A binder for this site has to hold on to two kinds of surface at once: a pocket lined with aromatic and aliphatic side chains, and a rim of charged groups and exposed backbone. Covering the first generally calls for nonpolar side chains of the right shape, while polar groups buried along the second need partners to replace the water they lose. The target is a peptidylprolyl isomerase from Ochrophyta, possibly one domain of a longer protein, and the binder is a 65-residue minibinder. All structures and binding outcomes here are computed, not measured.

Target sequence: MRLRAHSQFFISVLPQSKILILSKHTRTGSKPSPGSNVKAHYTGWLDSFNSDKKFDSSYDRSKPFTFRVGTGQVIKGWDECVLDMKVGEKRQVVIPSNLGYGERGAGGIIPGGATLYFEMELLAIA

Starting binder sequence: MRKEIVKRLKEFLKERGIQFAGDDKELYNIFLEYFNNGTPSNPPYSEEFYDMLDELKEEVKKELQ

Predicted starting complex, target first:
């Protein structure tokens, strides 16, 4: 029997990475294979979802972000999360720094040791 | 478009095992934005991808001196 969750968050943790996953709606479609081109929308924050510490958003550019999943083009937490997502799925994920930008940080905006809060939507496998 | 910059970027991608999904123009534009503006609002590229951009940025800066 398929479970249907409307307007509910699913909280789970990928065992090895401790990525906290929140999902509004479960889909039954396919996940992307490693090496696939995918399109996603996202917003990222430093201290909590929807906080004043937003550091990036594809919505602000009105253009989906396209990348090749599972190949090291993006941070490890993104590769792991998107490989587990189905087309049409939207997630809130909490990425620890070892799966993000580590002790080094990025671009003067993301400090070393930062936990990253992403809301992500997988739009298409291209 | 600067063909030598794209050539260097592709060499870096190969050395690091990074597969890039865009074309040469897109790769070059990513580098130009990084070179001119830094990354105050970043796509979630990996540390290795940003290291590649930094390395070429420093090479170009030396050649402009």

The target's pocket includes Tyr42, Phe55, Phe65, Val74, Ile75, Trp78, Tyr101 and Phe118. The starting binder reaches into it with a loop carrying Pro43, Pro44, Tyr45 and Ser46. The binder's third helix follows, lying against the target's Tyr101 and Arg104, and another binder loop, around Gln19, meets the target between Phe67 and Gln73. Each trial is compared with the baseline, the best design so far.

Is the variant with Y45D and D51W predicted to strengthen or weaken binding? It is predicted to weaken it greatly. In the baseline, the binder's loop residue Tyr45 rests against the target's Phe65 and Gln73, and its backbone hydrogen-bonds to target Tyr101. Binder Asp51, in the third helix, forms a salt bridge with target Arg104. The variant has no reliable pose, so its contacts are unknown. Aspartate puts a charge where a ring lay, and tryptophan cannot form the salt bridge; either could be costly.

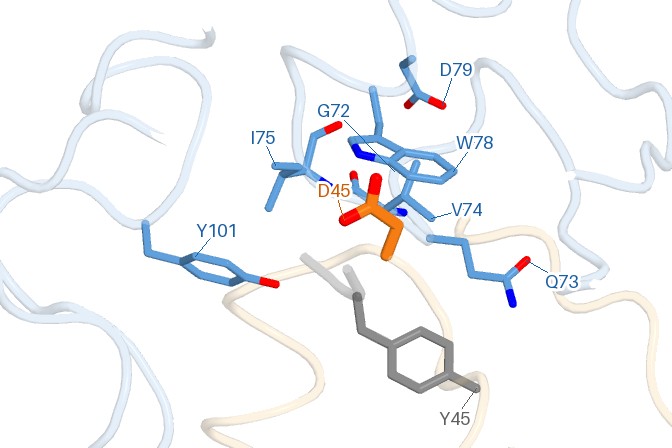
Y45D is shown with the variant laid onto the earlier pose near target Gln73, Val74 and Tyr101, with the old side chain gray, the new one orange and target residues blue. Dashes in these pictures mark polar contacts in a single prediction; the discussion ignores those that don't recur across predictions.

Is A21L together with Y45F harmful or helpful? Harmful, according to the prediction. The binder's loop residue Ala21 sits against target Phe67, and leucine needs considerably more room. Phenylalanine keeps the ring of binder Tyr45 and removes only its hydroxyl. The model cannot place this variant with confidence, so crowding at position 21 and a role for the hydroxyl both remain possible.

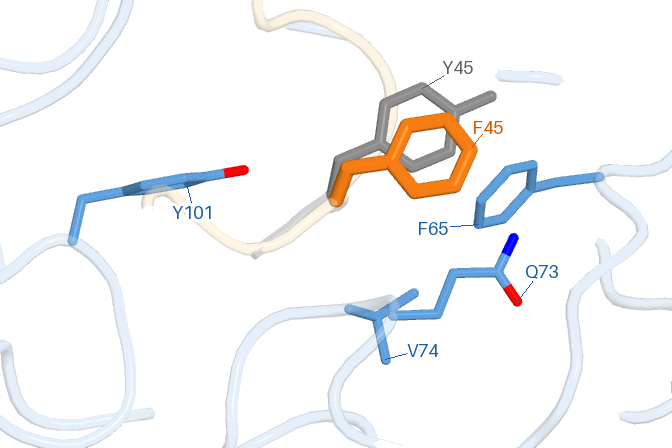
Y45F is shown beside target Phe65, Gln73, Val74 and Tyr101.

Suppose there is budget only for variants that improve binding: does Y45F with D51E qualify? It does not; predicted binding goes down. Both substitutions are conservative, since glutamate keeps the charge that binder Asp51 offers target Arg104 and phenylalanine keeps the ring beside target Phe65. Yet no dependable pose emerges. Y45F is shared with the previous trial, which casts suspicion on it, but the longer acid could also be responsible.

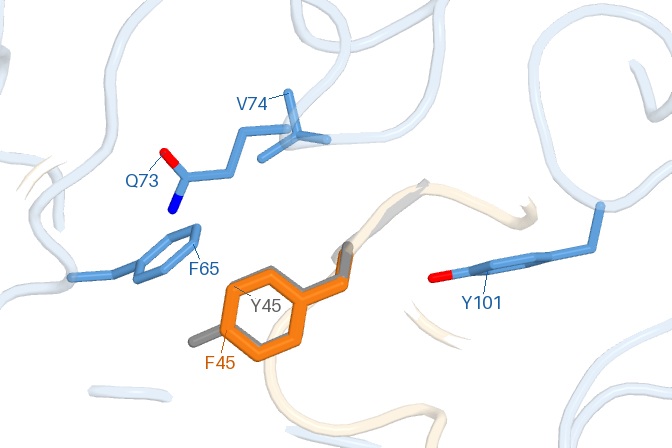
Y45F is shown among target Phe65, Gln73, Val74 and Tyr101.

Would P43K be a step backward for this binder? Yes, predicted binding worsens. Binder Pro43 lies in the pocket loop against target Phe65. Lysine replaces its compact, nonpolar ring with a flexible, positively charged chain. The variant's placement is uncertain, but a reasonable inference is that the charge suits these largely nonpolar surroundings poorly. The starting design remains the baseline.

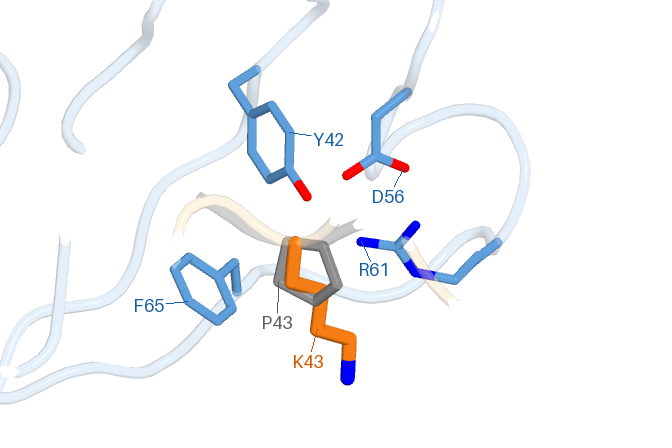
P43K is shown near target Tyr42, Asp56, Arg61 and Phe65.

Is the variant with P43I and P44V worth pursuing? Yes, it is predicted to bind far better. Where binder Pro43 touched target Phe65, Ile43 lies against Phe55, Asp56 and Ile109, and its backbone hydrogen-bonds to Asp56 and Tyr101. Binder Val44 keeps the contacts Pro44 had with target Tyr42, Phe65 and Trp78, along with the backbone hydrogen bond to Ile75. It also reaches Phe118 and adds a backbone bond to Tyr101. In the other binder loop, Ile18, Gln19 and Phe20 gain contacts with target Gly72, Thr71 and Gln73, respectively.

Branched hydrocarbon side chains plausibly fill the pocket better, and replacing proline frees a backbone NH to donate a hydrogen bond. The substitutions cannot be credited separately, and both enter the baseline.

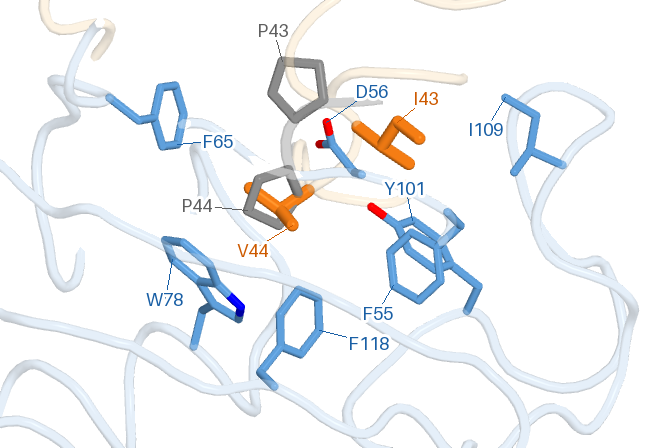
P43I and P44V are shown among target Phe55, Asp56, Phe65, Trp78, Tyr101, Ile109 and Phe118.

Is Q19L expected to strengthen or weaken binding? It is expected to weaken it sharply. The binder's loop residue Gln19 lies against target Arg68 and Thr71, and its backbone hydrogen-bonds to Thr71. With leucine, the model finds no convincing pose. Leucine could in principle make the same backbone bonds, so the likelier problem is a branched, nonpolar side chain on this polar stretch of rim.

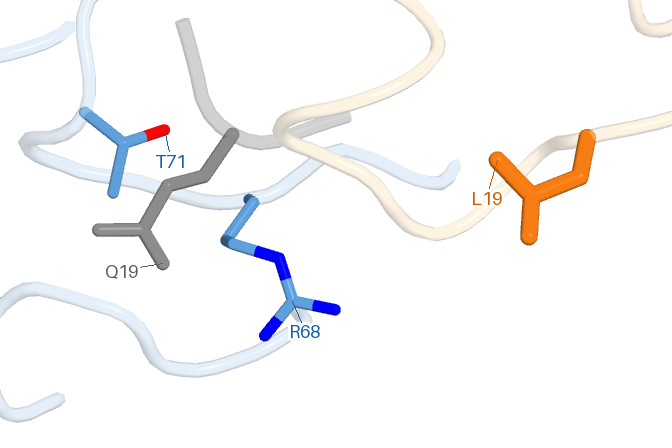
Q19L is shown with the variant laid onto the earlier pose, beside target Arg68 and Thr71.

Is T39Y with S46I harmful or helpful? Very harmful, the model suggests. Both positions are in the binder's pocket loop. Thr39 touches target Ile109, while Ser46 hydrogen-bonds to the backbone of target Gly72, pairs its own backbone with that of Gln73 and contacts Val74. The variant cannot be placed reliably. Isoleucine lacks serine's hydroxyl and adds bulk close to the target's main chain, which may be the trouble, although the large tyrosine could also interfere.

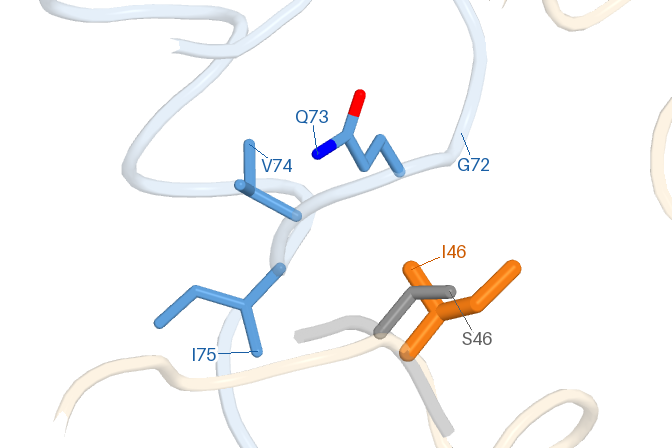
S46I is shown with the variant laid onto the earlier pose, next to target Gly72, Gln73, Val74 and Ile75.

If only improvements make the cut, does N42H with E47D qualify? No; predicted binding falls steeply. The binder's loop residue Asn42 hydrogen-bonds to target Tyr42 and Arg61 and touches Phe65. Histidine keeps all of this and lies more closely against Tyr42 and Arg61. In the third helix, binder Glu47 rests on target Tyr101 and forms a salt bridge with Arg104, whereas the shorter aspartate only grazes Tyr101 and Gly105. The visible loss is at position 47, suggesting that charge is of little use without reach, though histidine is not cleared.

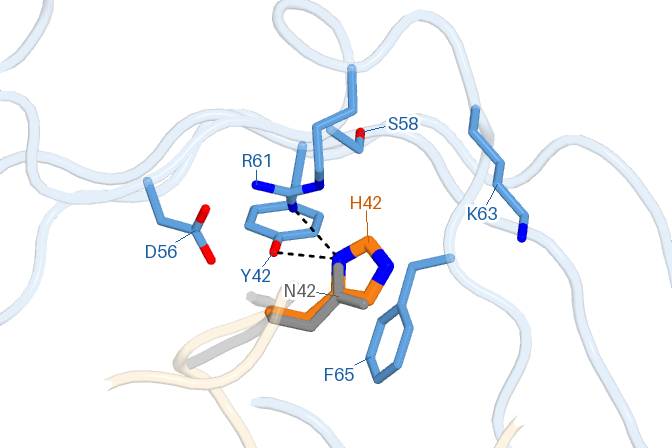
N42H is shown near target Tyr42, Arg61 and Phe65.

Would V44I with Y50L set the binder back? Yes, binding is predicted to worsen. Binder Ile44 keeps valine's backbone hydrogen bonds and its contacts with target Phe65, Trp78 and Phe118, but trades Tyr42 for Val74. In the third helix, binder Tyr50 lay against target Tyr101, which Leu50 hardly reaches. Binder Ser41 and Asn42 also lose their bonds to target Arg61. The extra carbon at position 44 may shift the loop in the pocket, but this trial alone cannot separate the substitutions.

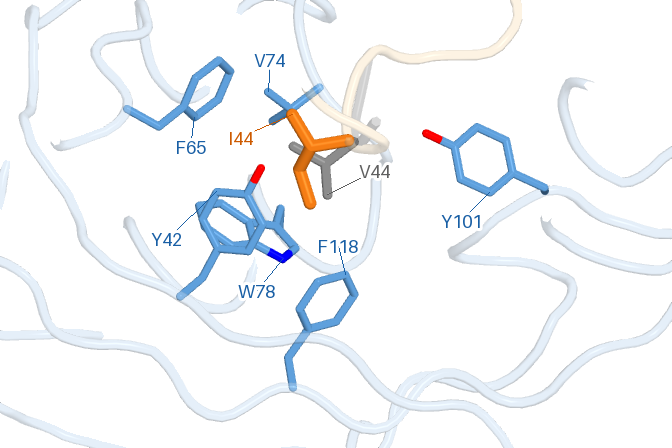
V44I is shown among target Tyr42, Phe65, Val74, Trp78 and Phe118.

Is the variant with I18S and V44W worth pursuing? No, it is predicted to bind much worse, and its pose is unresolved. Binder Val44 is already enclosed by the target's aromatic rings, so tryptophan is probably too large, however well its chemistry matches. Serine also removes most of the surface that the binder's loop residue Ile18 lays against target Gly72 and Gln73. Either substitution could account for the decline.

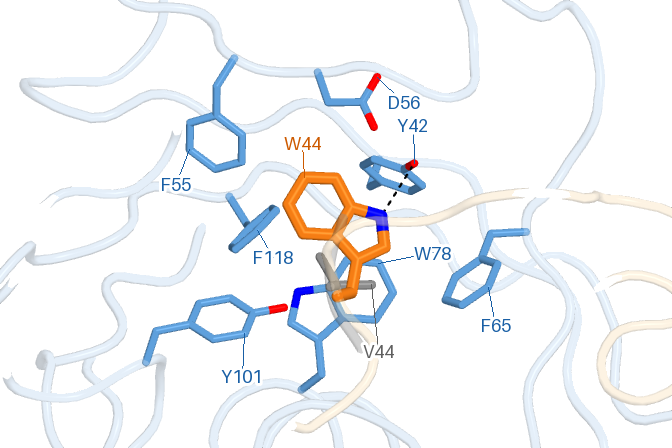
V44W is shown among target Tyr42, Phe55, Phe65, Trp78 and Phe118.

Is Y50L on its own predicted to strengthen or weaken binding? It is predicted to strengthen it. Binder Leu50 contacts target Tyr101, as tyrosine did, and neighboring Phe49 now meets target Gln73. Meanwhile binder Ser41 and Asn42 lose interactions with target Arg61, and Ile43 loses its backbone bond to Tyr101. These contacts do not clearly explain the gain; perhaps the smaller side chain lets the helix settle differently. The result does point to V44I as the liability in the earlier pairing. Y50L joins the baseline.

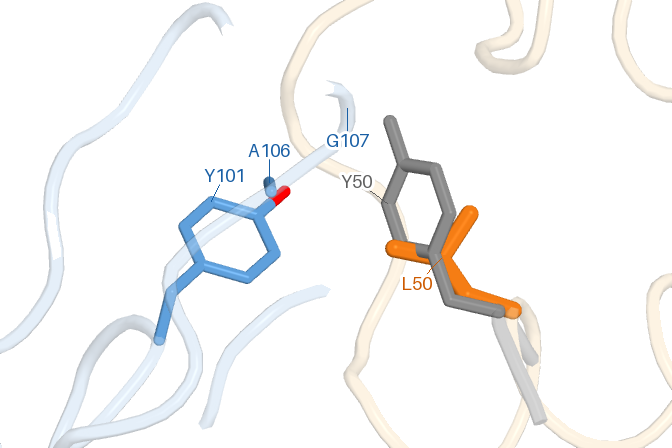
Y50L is shown near target Tyr101, Ala106 and Gly107.

Is I43E with E47K harmful or helpful? Strongly harmful, by prediction. Binder Glu43 still touches target Phe55 and Asp56 and regains the backbone bond to Tyr101, but it loses isoleucine's contact with Ile110 and brings a negative charge close to Asp56. Binder Lys47 stays on target Tyr101 but gives up the salt bridge with Arg104, and binder Phe49 leaves Gln73. Each substitution places like charges near one another, so both may contribute.

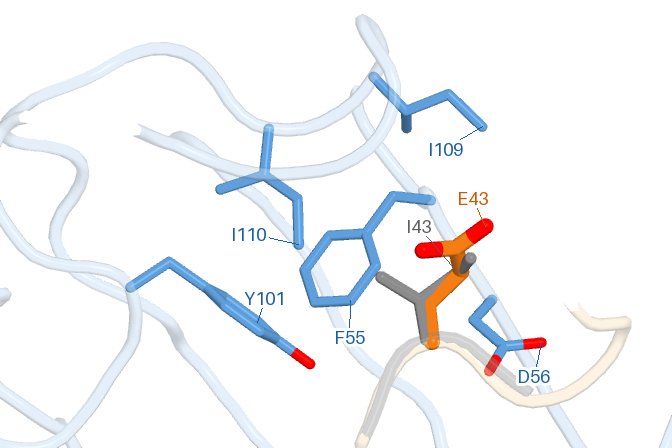
I43E is shown beside target Phe55, Asp56, Tyr101, Ile109 and Ile110.

On a budget reserved for better binders, does I43K qualify? It does not; computed binding declines. Binder Lys43 keeps the contacts with target Phe55 and Asp56, exchanges Ile110 for Ile109 and adds a backbone bond to Tyr101. Binder Ser41 also touches target Arg61 again. The contacts alone would not suggest a loss, but lysine forms no salt bridge with Asp56 and may pay for partly burying its charge. That reading also fits P43K and I43E.

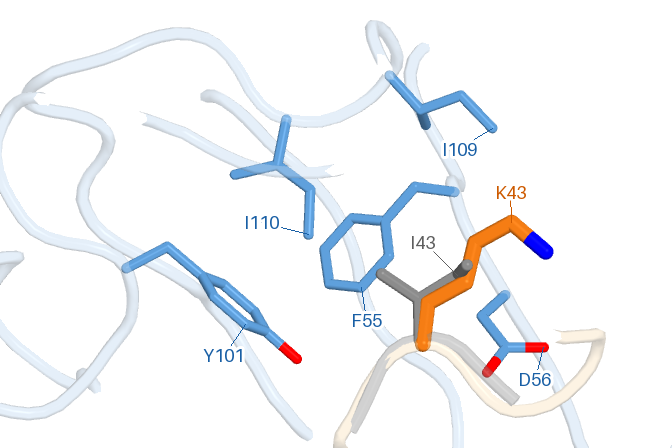
I43K is shown beside target Phe55, Asp56, Tyr101, Ile109 and Ile110.

Would I30V with E47L be a step backward? No, it is predicted to be a step forward. Binder Leu47 gives up glutamate's salt bridge and instead lies against both target Tyr101 and Arg104. Leucine can cover an aromatic ring and the hydrocarbon part of arginine without having to shed water from a charge, which may explain the gain. Elsewhere, binder Gln19 gains a hydrogen bond to target Arg68 and Ile43 reaches Ile109, while Leu50 leaves Tyr101. Position 30, in the binder's second helix, makes no lasting target contact with either side chain, but an indirect effect remains possible. Both substitutions are carried forward.

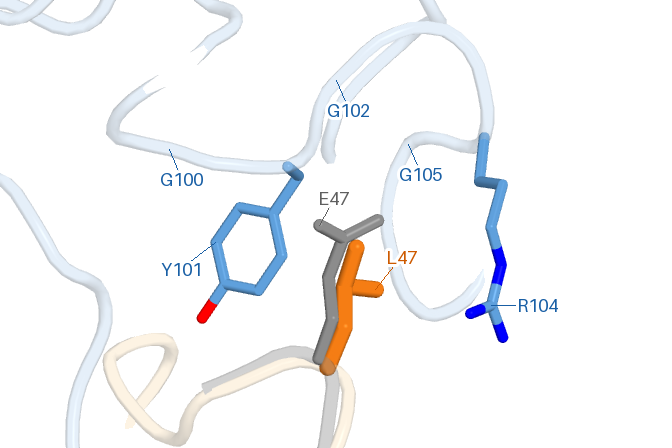
E47L is shown near target Tyr101, Arg104 and Gly105.

Is the variant with A21L and L47Y worth pursuing? No, its predicted binding is far weaker. Binder Ala21 fits against target Thr66, Phe67 and Arg68, with a backbone hydrogen bond to Gln73. Leucine picks up Asn37 but loses Arg68 and that bond, while binder Ile18 and Gln19 lose interactions with the target's Thr71 to Gln73 stretch. Binder Tyr47 keeps leucine's contacts and adds hydrogen bonds to the backbone of target Tyr101 and Gly105. The losses cluster around position 21, suggesting that leucine pries this loop away, although neither substitution is tested alone.

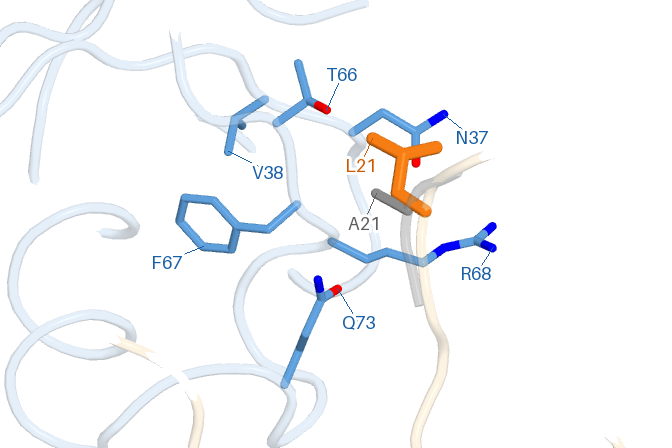
A21L is shown near target Asn37, Thr66, Phe67, Arg68 and Gln73.

Are F20D and F49W together predicted to strengthen or weaken binding? They are predicted to weaken it substantially. In the baseline, the binder's Phe20, in a loop, and Phe49, in the third helix, both rest on target Gln73. Trp49 keeps that contact, but Asp20 loses it and only brushes Arg68. Binder Ile18 comes off target Gly72 and Gln73, and Gln19 loses its hydrogen bond to Arg68, though Ser41 gains a backbone bond to Arg61. Removing the ring at position 20 may unsettle its loop, and the larger ring at 49 could add to the disturbance.

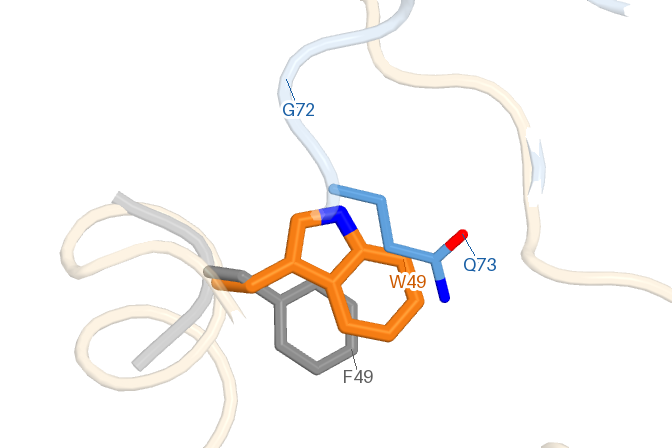
F49W is shown beside target Gly72 and Gln73.

Is G17K with F49Q harmful or helpful? Markedly harmful, the prediction indicates, and no trustworthy pose results. The binder's loop residue Gly17 makes only a glancing contact with target Thr71, but glycine permits backbone angles that lysine adopts less easily. Glutamine removes the aromatic face that binder Phe49 presents to target Gln73. Either effect is plausible, and the baseline stays as it is.

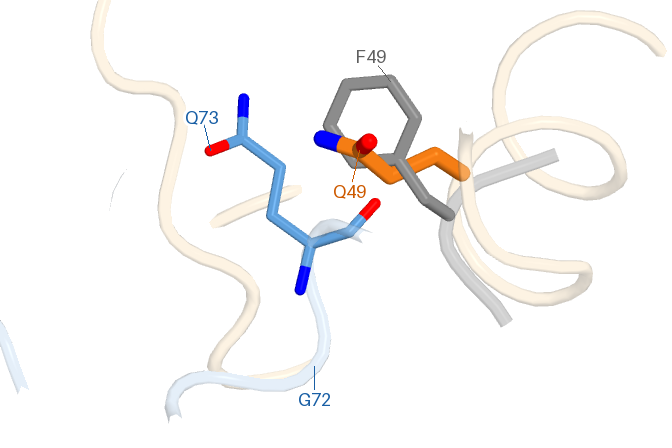
F49Q is shown beside target Gly72 and Gln73.

The best design overall carries I30V, P43I, P44V, E47L and Y50L. It is predicted to bind far better than the starting design, and its interface is modelled with confidence.

Final binder sequence: MRKEIVKRLKEFLKERGIQFAGDDKELYNVFLEYFNNGTPSNIVYSLEFLDMLDELKEEVKKELQ

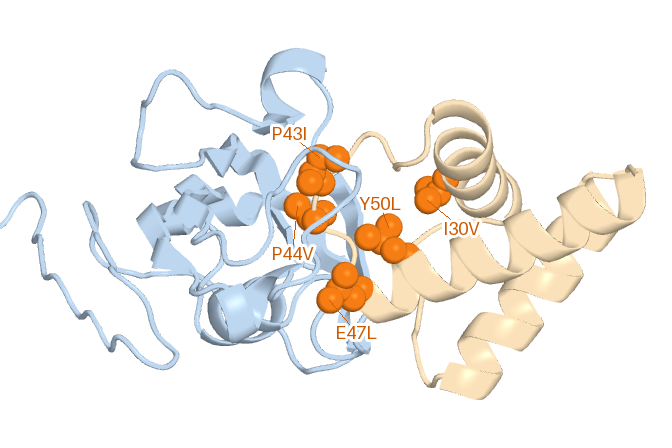
The whole final complex is shown with the target pale blue, the binder pale orange and the side chains that differ from the start as orange spheres.

The predictions favor a binder that fills this pocket with modestly sized, branched hydrocarbon side chains. Isoleucine suits binder position 43, against target Phe55, Ile109 and Ile110. Valine suits position 44, among target Tyr42, Phe65, Trp78 and Phe118. The backbone of this loop supplies hydrogen bonds to target Asp56, Gln73, Ile75 and Tyr101. Around that core, the favored design keeps binder Asn42 for its hydrogen bond to target Tyr42, Tyr45 against Phe65, and a small, polar Ser46 beside the target's backbone.

In the binder's third helix, the predictions favor leucine at 47 over target Tyr101 and Arg104, and leucine at 50 even though it ends up without a steady contact. Asp51 keeps its salt bridge to Arg104. Along the rim, binder Ile18, Phe20 and Phe49 cover target Gln73, a polar Gln19 meets Arg68 and Thr71, and a small Ala21 lets the loop lie close.

The predictions most directly disfavor lysine at 43 and leucine at 19. Evidence from paired substitutions also argues against glutamate at 43, anything larger than valine at 44, bulk at 21 or 46, a short acid or a positive charge at 47, and removing the aromatic rings at 20, 45 or 49.